# Minibinder edits against a HIRAN domain-containing protein from Bacillota

Target sequence: MEKNSFVTITGANHYYGVKPFEVGRIIKLVKEPDNEYDMDAIRAALPYIGKIGYVANSVNTVIMGTMSAGRVYNRFGDTAHAKIMFITHAGVICELMLR

Starting binder sequence: DEEEALEEEIEELLGMFDEEEAERFRELYRDVQEYMEDREREIRREGAGDPRSRRSRKKKLRRLKEQAKDNIQAFKEFLKDNLRRQQ

Predicted starting complex, target first:
Amino acid sequence: MEKNSFVTITGANHYYGVKPFEVGRIIKLVKEPDNEYDMDAIRAALPYIGKIGYVANSVNTVIMGTMSAGRVYNRFGDTAHAKIMFITHAGVICELMLR
Amino acid sequence: DEEEALEEEIEELLGMFDEEEAERFRELYRDVQEYMEDREREIRREGAGDPRSRRSRKKKLRRLKEQAKDNIQAFKEFLKDNLRRQQ
């Protein structure tokens, strides 16, 4: 049985905080292959307001039960959609929607 | 009553993980609950004493209650999927 992967969205405090994150909302994940700081960088975004965070890629930000950006990188092309599952102080857990 | 049933389901699922994993997921569950409690406190502080804000605050609290239910339901699904991945 094929299963979707969960990811952690982190860094929201650098943008709009947690306000754009509502359970059930669909967000867009966009790879940033030219990111100087993280070669596995995947930004999270919403229409019109833009960047809202990044898929976590460190042991300190990846919440248990989720996969790091590096582990999901090759499971989709340039972009994918994710559904917001639940929100915590440590990060926002999303289910990767693969088609 | 429905909240109590959901809590019992979550505790049952947590019991199916090994002790170390269960403890870590319990910590995450507490963080989910604390997030919702903090959001409630923020909403109750907004415009305290201003009659124009009372209706907006009530609407936000009703939405937050629905979001809290959805948040916990999603956490339950998250645990179920993680159990399946252990197999």

None of these binders was made or tested; all structures and binding effects are predictions.

## The Met64 loop and the Phe6 and Phe86 surface

E21D+F25Y rendered the binder more potent in predicted binding. On binder helix 2, Asp21 rested against target Met64, which the longer glutamate had only grazed, while Tyr25 kept the phenylalanine's contacts with target Met64 and Gly65. Binder Asn82 also gained a hydrogen bond to the Gly65 backbone. Neither edit could be credited alone, and both entered the parent sequence.

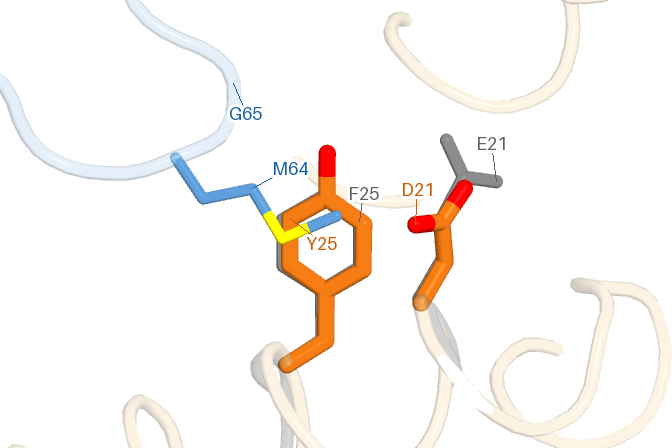
F25Y and E21D beside target Met64 and Gly65, with old side chains gray, new ones orange and target residues blue. Here and below, any dashes link polar atoms that lie close in one sampled model; the text follows the consensus of the predictions, so the two can differ.

The computed outcome of D70L+D81I for engagement of the target was an improvement. On helix 3, Leu70 lay against target Val23, as the aspartate had. Ile81 kept the contact with target Phe6, added Asn4 and removed a negative charge near target Glu95. Less repulsion and a better match to nonpolar neighbors probably helped, although surrounding hydrogen bonds also shifted. Both edits were carried forward.

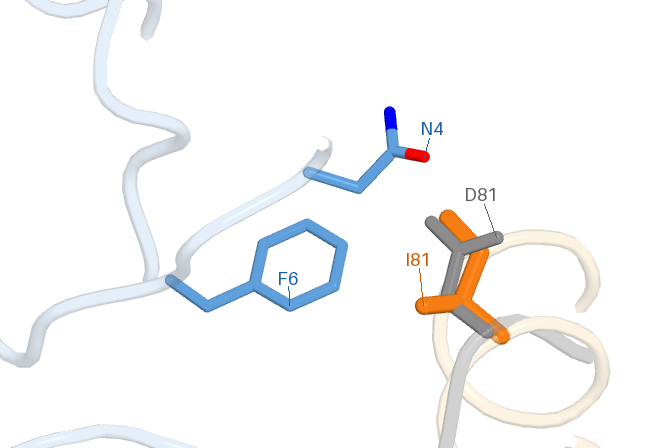
D81I beside target Asn4 and Phe6.

F75I+F78I greatly weakened predicted affinity and was dropped. In the parent sequence, both helix 3 rings touched target Phe86, and binder Phe78 also reached target Phe6, Gly65, Thr66 and Ile93. The design could not be placed reliably on the target, so its contacts were unknown. The shorter, branched isoleucines may have failed to cover this broad surface.

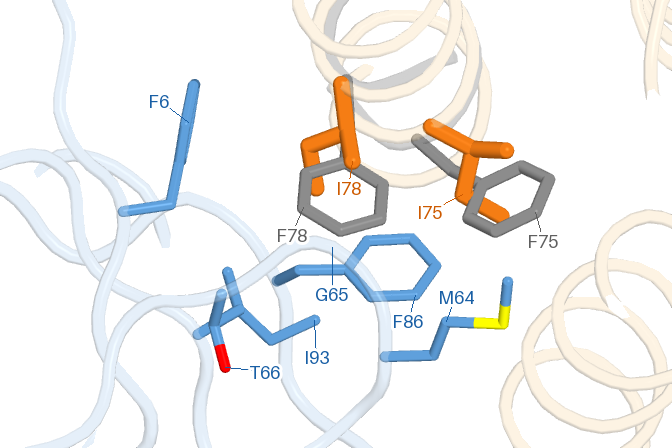
F78I and F75I with target Phe6, Gly65, Thr66, Phe86 and Ile93.

Relative to the parent sequence, D21W+N71D made a poorer predicted binder. Trp21 still touched target Met64. On helix 3, Asn71 had contacted target Val23 and Phe86 and hydrogen-bonded to the Ile87 backbone, whereas Asp71 kept only Phe86. Aspartate lacks the amide's hydrogen-bond donor, a plausible cause, though the tryptophan may have contributed. Neither edit was kept.

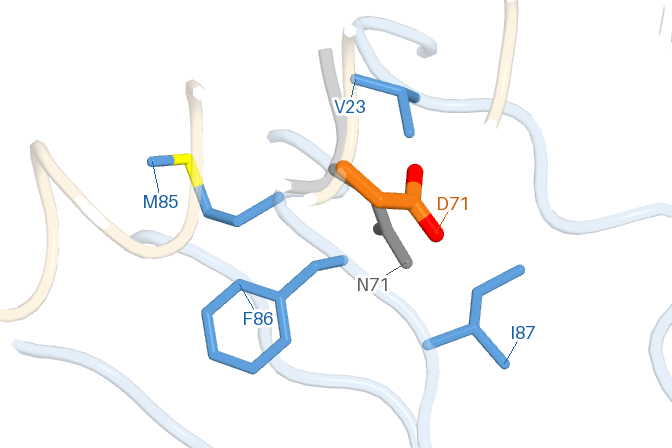
N71D beside target Val23, Met85, Phe86 and Ile87.

When the binder underwent N71D+F78Q, its complex was expected to form far less readily. No dependable binding arrangement emerged, and the design was set aside. Replacing the ring that spanned target Phe6 and Phe86 with polar glutamine probably compounded the loss of the binder's Asn71 amide.

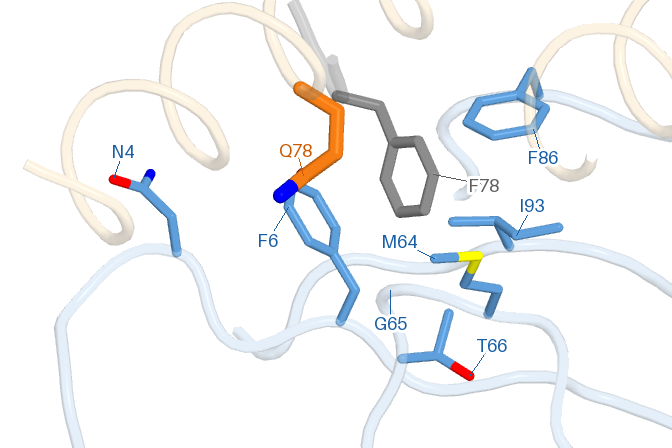
F78Q laid onto the parent sequence's pose, near target Phe6, Gly65, Thr66, Phe86 and Ile93.

With A74G+N82M, the modelled complex seemed more tightly bound. On helix 3, Met82 kept the asparagine's contact with target Gly65 and also reached Phe6, whose ring suits a flexible, nonpolar neighbor. Gly74 largely gave up the alanine's contacts with target Met85 and Phe86. Methionine was therefore the likelier contributor, though it was never tried alone. Both edits joined the parent sequence.

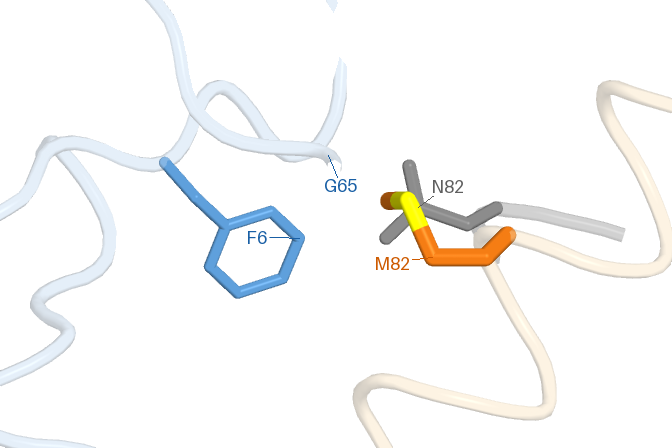
N82M beside target Phe6 and Gly65.

## The strand from Met85 to Thr88 and its neighboring loops

R24Q+R63F left the binder neither more nor less potent in the predictions. Gln24 on helix 2 touched target Met64, as arginine had. Phe63 on helix 3 replaced a salt bridge to target Glu22 with simple packing, suggesting that the charge pair was dispensable. The parent sequence was retained.

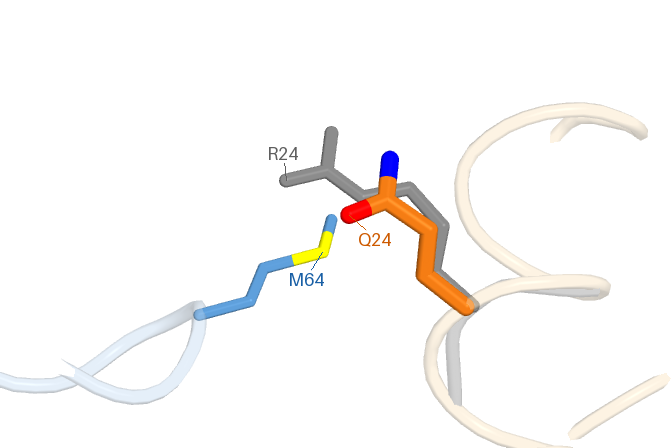
R24Q beside target Met64.

For D31Q+F75V, the computed outcome was essentially no change in engagement. Asp31 on helix 2 had hydrogen-bonded to target Thr88 and the backbone of His89 and Ala90, whereas Gln31 only brushed them. The contacts did not explain why that loss was tolerated. Val75 still reached target Phe86, hinting that the earlier double-isoleucine loss owed more to position 78. Neither edit was adopted.

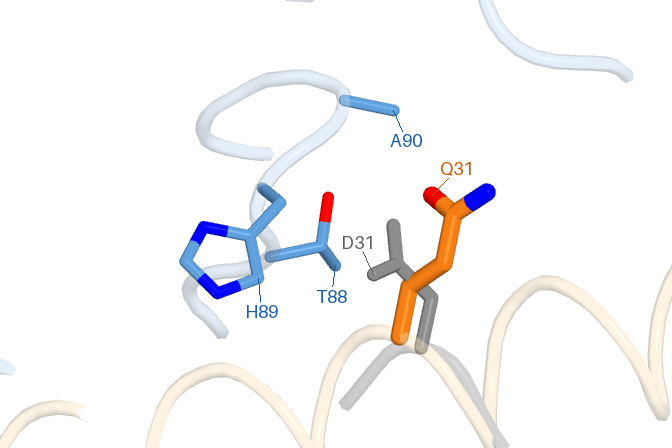
D31Q beside target Thr88, His89 and Ala90.

D38P+N71G weakened predicted affinity and was discarded. Pro38 lost the aspartate's hydrogen bond to target His89 and may have distorted helix 2. Gly71, with no side chain, lost the bond to the target's Ile87 backbone and most contact with Val23 and Phe86. Either edit could have been responsible.

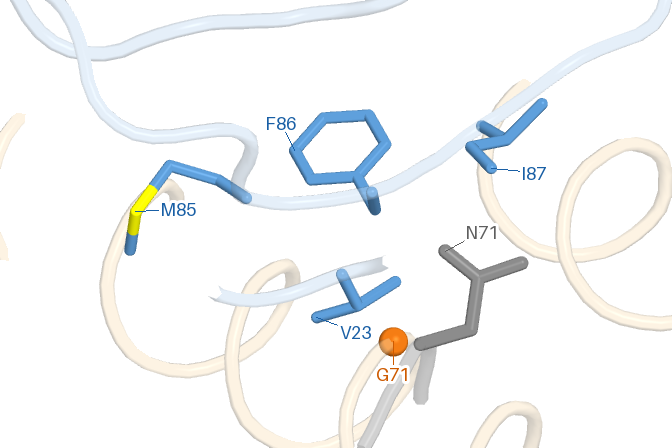
N71G beside target Val23, Met85, Phe86 and Ile87.

Compared with the parent sequence, R63K+F75P gave a roughly equivalent predicted binder. Lys63 preserved the salt bridge with target Glu22, and Pro75 still met target Phe86. Proline usually disrupts helices, so this tolerance was surprising, but it again suggested that position 75 needed no aromatic ring. The edits were not kept.

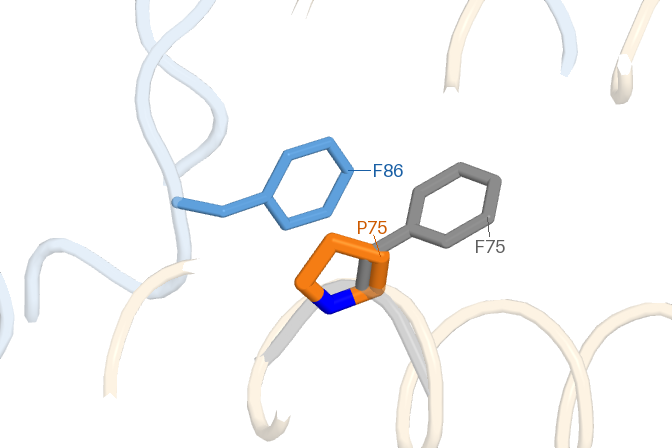
F75P beside target Phe86.

After E77A+F78L, the complex was expected to form less readily. Ala77 lost only the glutamate's glancing contact with target Met85. Leu78 still touched target Phe6, Gly65 and Phe86 but no longer reached Thr66 or Ile93, and binder Met82 lost contact with Phe6. Hydrophobicity alone apparently could not replace the ring's reach. The parent sequence stood.

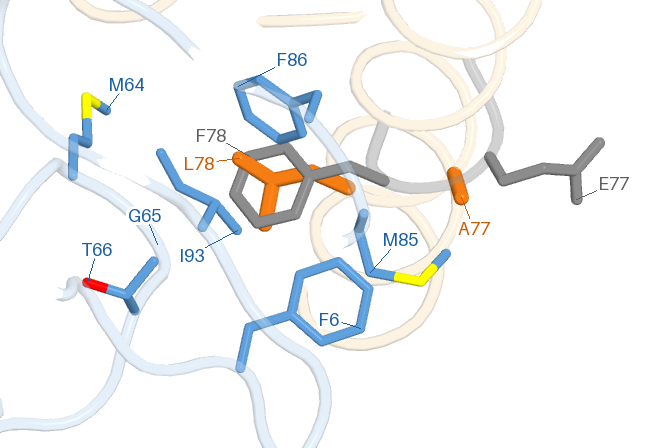
F78L and E77A with target Phe6, Gly65, Thr66, Met85, Phe86 and Ile93.

With L28P+Y35H, the modelled complex seemed much more loosely bound. On helix 2, Pro28 kept target Ile63 but lost the leucine's contacts with Phe86 and Thr88. His35 retained the tyrosine's contacts with target Val18, Ile87 and Thr88, but not His89. Lost packing and a proline-strained helix offered a plausible explanation, though the edits were not separated. Both were dropped.

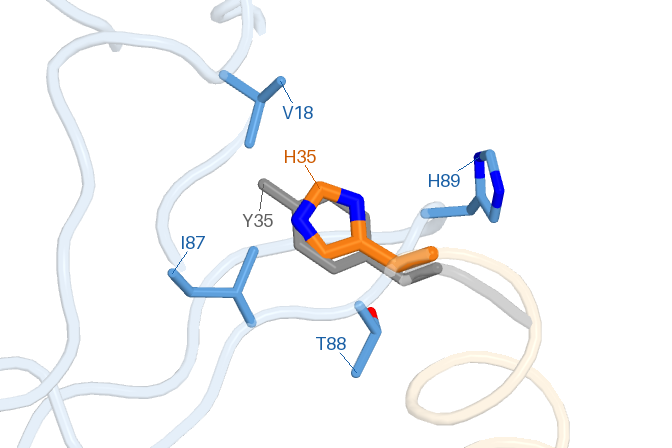
Y35H beside target Val18, Ile87, Thr88 and His89.

R39F+N71I rendered the binder less potent in predicted binding and was not adopted. Phe39 on helix 2 lost the arginine's contact with target Val18. Ile71 preserved packing against target Val23 and Phe86 but could not hydrogen-bond to the Ile87 backbone, again suggesting that the asparagine supplied more than bulk.

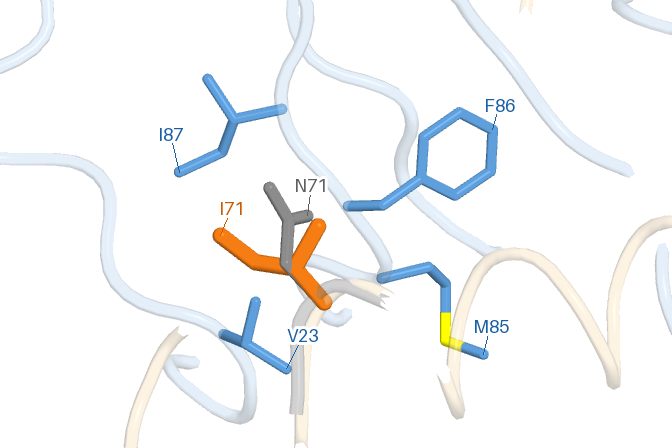
N71I beside target Val23, Met85, Phe86 and Ile87.

## The target's N-terminus and the His89 loop

The predicted outcome of E77R+R85K for engagement was no appreciable change. On helix 3, Lys85 kept the arginine's hydrogen bond to the target's Asn4 backbone. Arg77 made fuller contact with target Met85 and formed a salt bridge with Glu95, without evident benefit, perhaps because water competes for surface charges. Neither edit was retained.

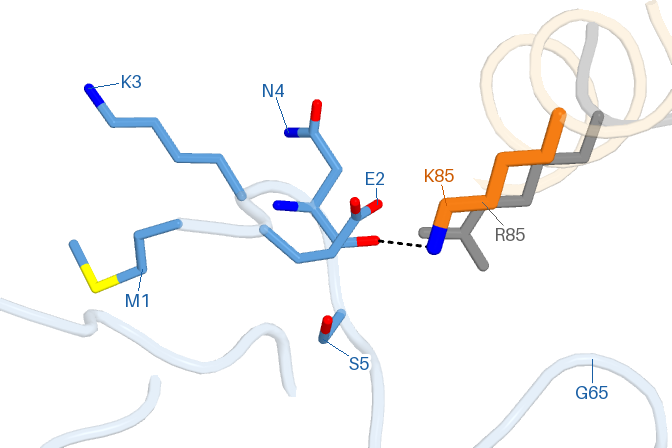
R85K near target Lys3, Asn4, Ser5 and Gly65.

Against the parent sequence, Y35T+R63K produced a comparable predicted binder and was not carried forward. Thr35 lost target Val18 but stayed against Ile87 and Thr88 and hydrogen-bonded to the His89 backbone. Lys63 again paired with target Glu22. New polar contacts, including one from binder Tyr25 to the target's Met64 backbone, may have offset the reduced packing.

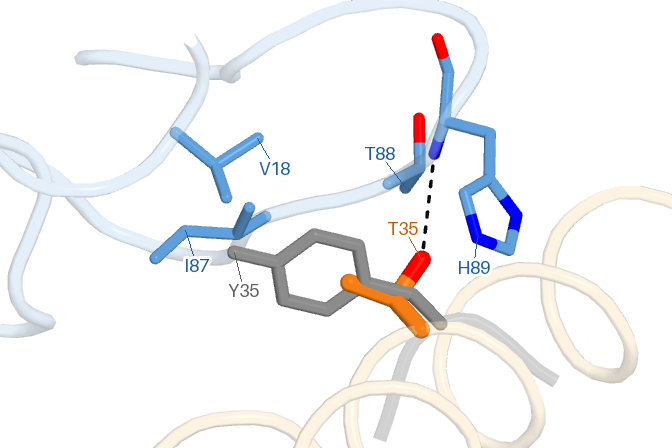
Y35T beside target Val18, Ile87, Thr88 and His89.

Following E34D+R84K, the complex was expected to form about as readily. Asp34 on helix 2 skimmed target His89, as glutamate had, and Lys84 on helix 3 lost a marginal contact with target Asn4. Both positions seemed peripheral, and the parent sequence stayed.

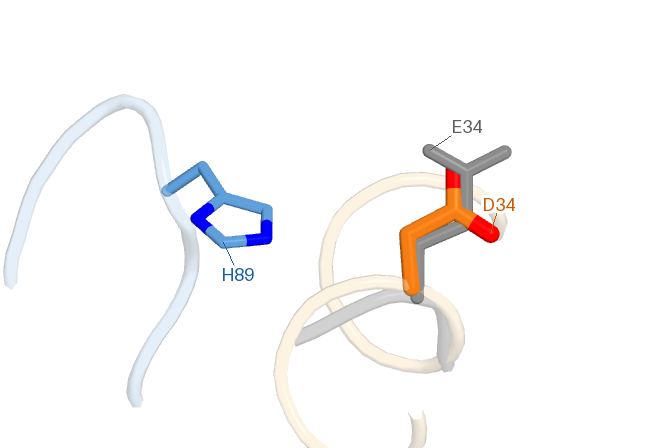
E34D beside target His89.

With L28I+R85H, the modelled complex seemed about as tightly bound. Ile28 held on to target Ile63 and Phe86 while losing Thr88, so it may have preserved the packing that mattered. His85 gave up the hydrogen bond to the target's Asn4 backbone at no apparent cost. Neither edit was kept.

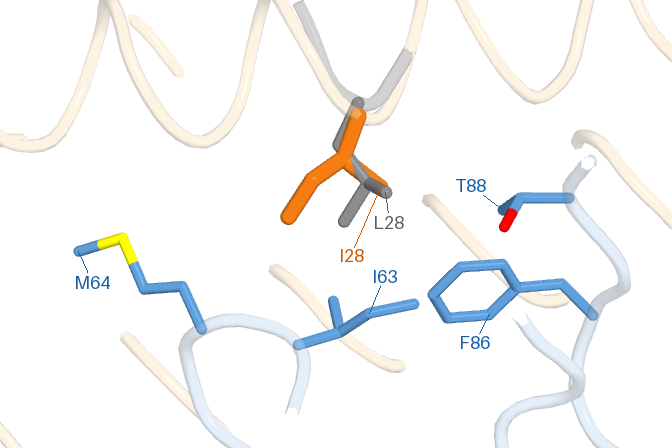
L28I beside target Ile63, Met64, Phe86 and Thr88.

## The whole interface

The best design carried E21D+F25Y+D70L+A74G+D81I+N82M. It was predicted to bind far better than the starting binder, with a confidently modelled interface.

Final binder sequence: DEEEALEEEIEELLGMFDEEDAERYRELYRDVQEYMEDREREIRREGAGDPRSRRSRKKKLRRLKEQAKLNIQGFKEFLKIMLRRQQ

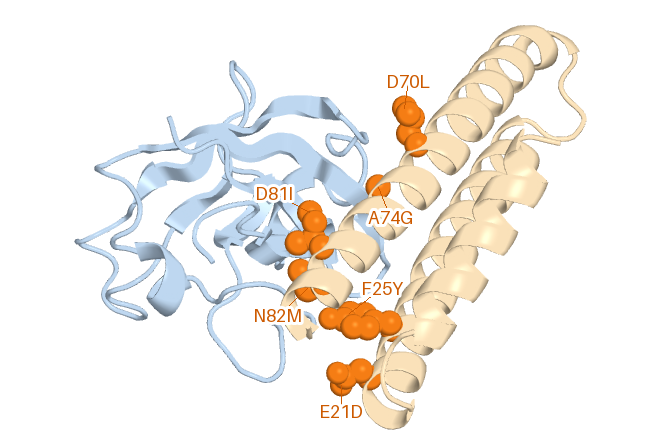
The final complex, with the target pale blue, the binder pale orange and side chains that differ from the start as orange spheres.

The predictions favored a binder that covered the target's nonpolar surface around Phe6 and Phe86 and hydrogen-bonded to its Ile87 backbone. Binder Phe78 and Asn71 appeared to carry these roles, calling for a broad aromatic ring and a small amide, respectively. Every design that replaced either fared worse, though always with a second edit present. The improved designs paired Asp21 with Tyr25 beside target Met64, and placed nonpolar side chains at binder position 70, against target Val23, and at 81 and 82, against target Phe6.

At binder position 28, the predictions favored leucine or isoleucine reaching target Ile63 and Phe86. Positions 24, 31, 34, 35, 63, 75, 77, 84 and 85 each accepted at least one replacement, and designs that added or removed a salt bridge changed little. The predictions argued against smaller aliphatic or polar residues at 78, loss of the hydrogen-bond donor at 71 and, more tentatively, proline at 28 or 38 in helix 2.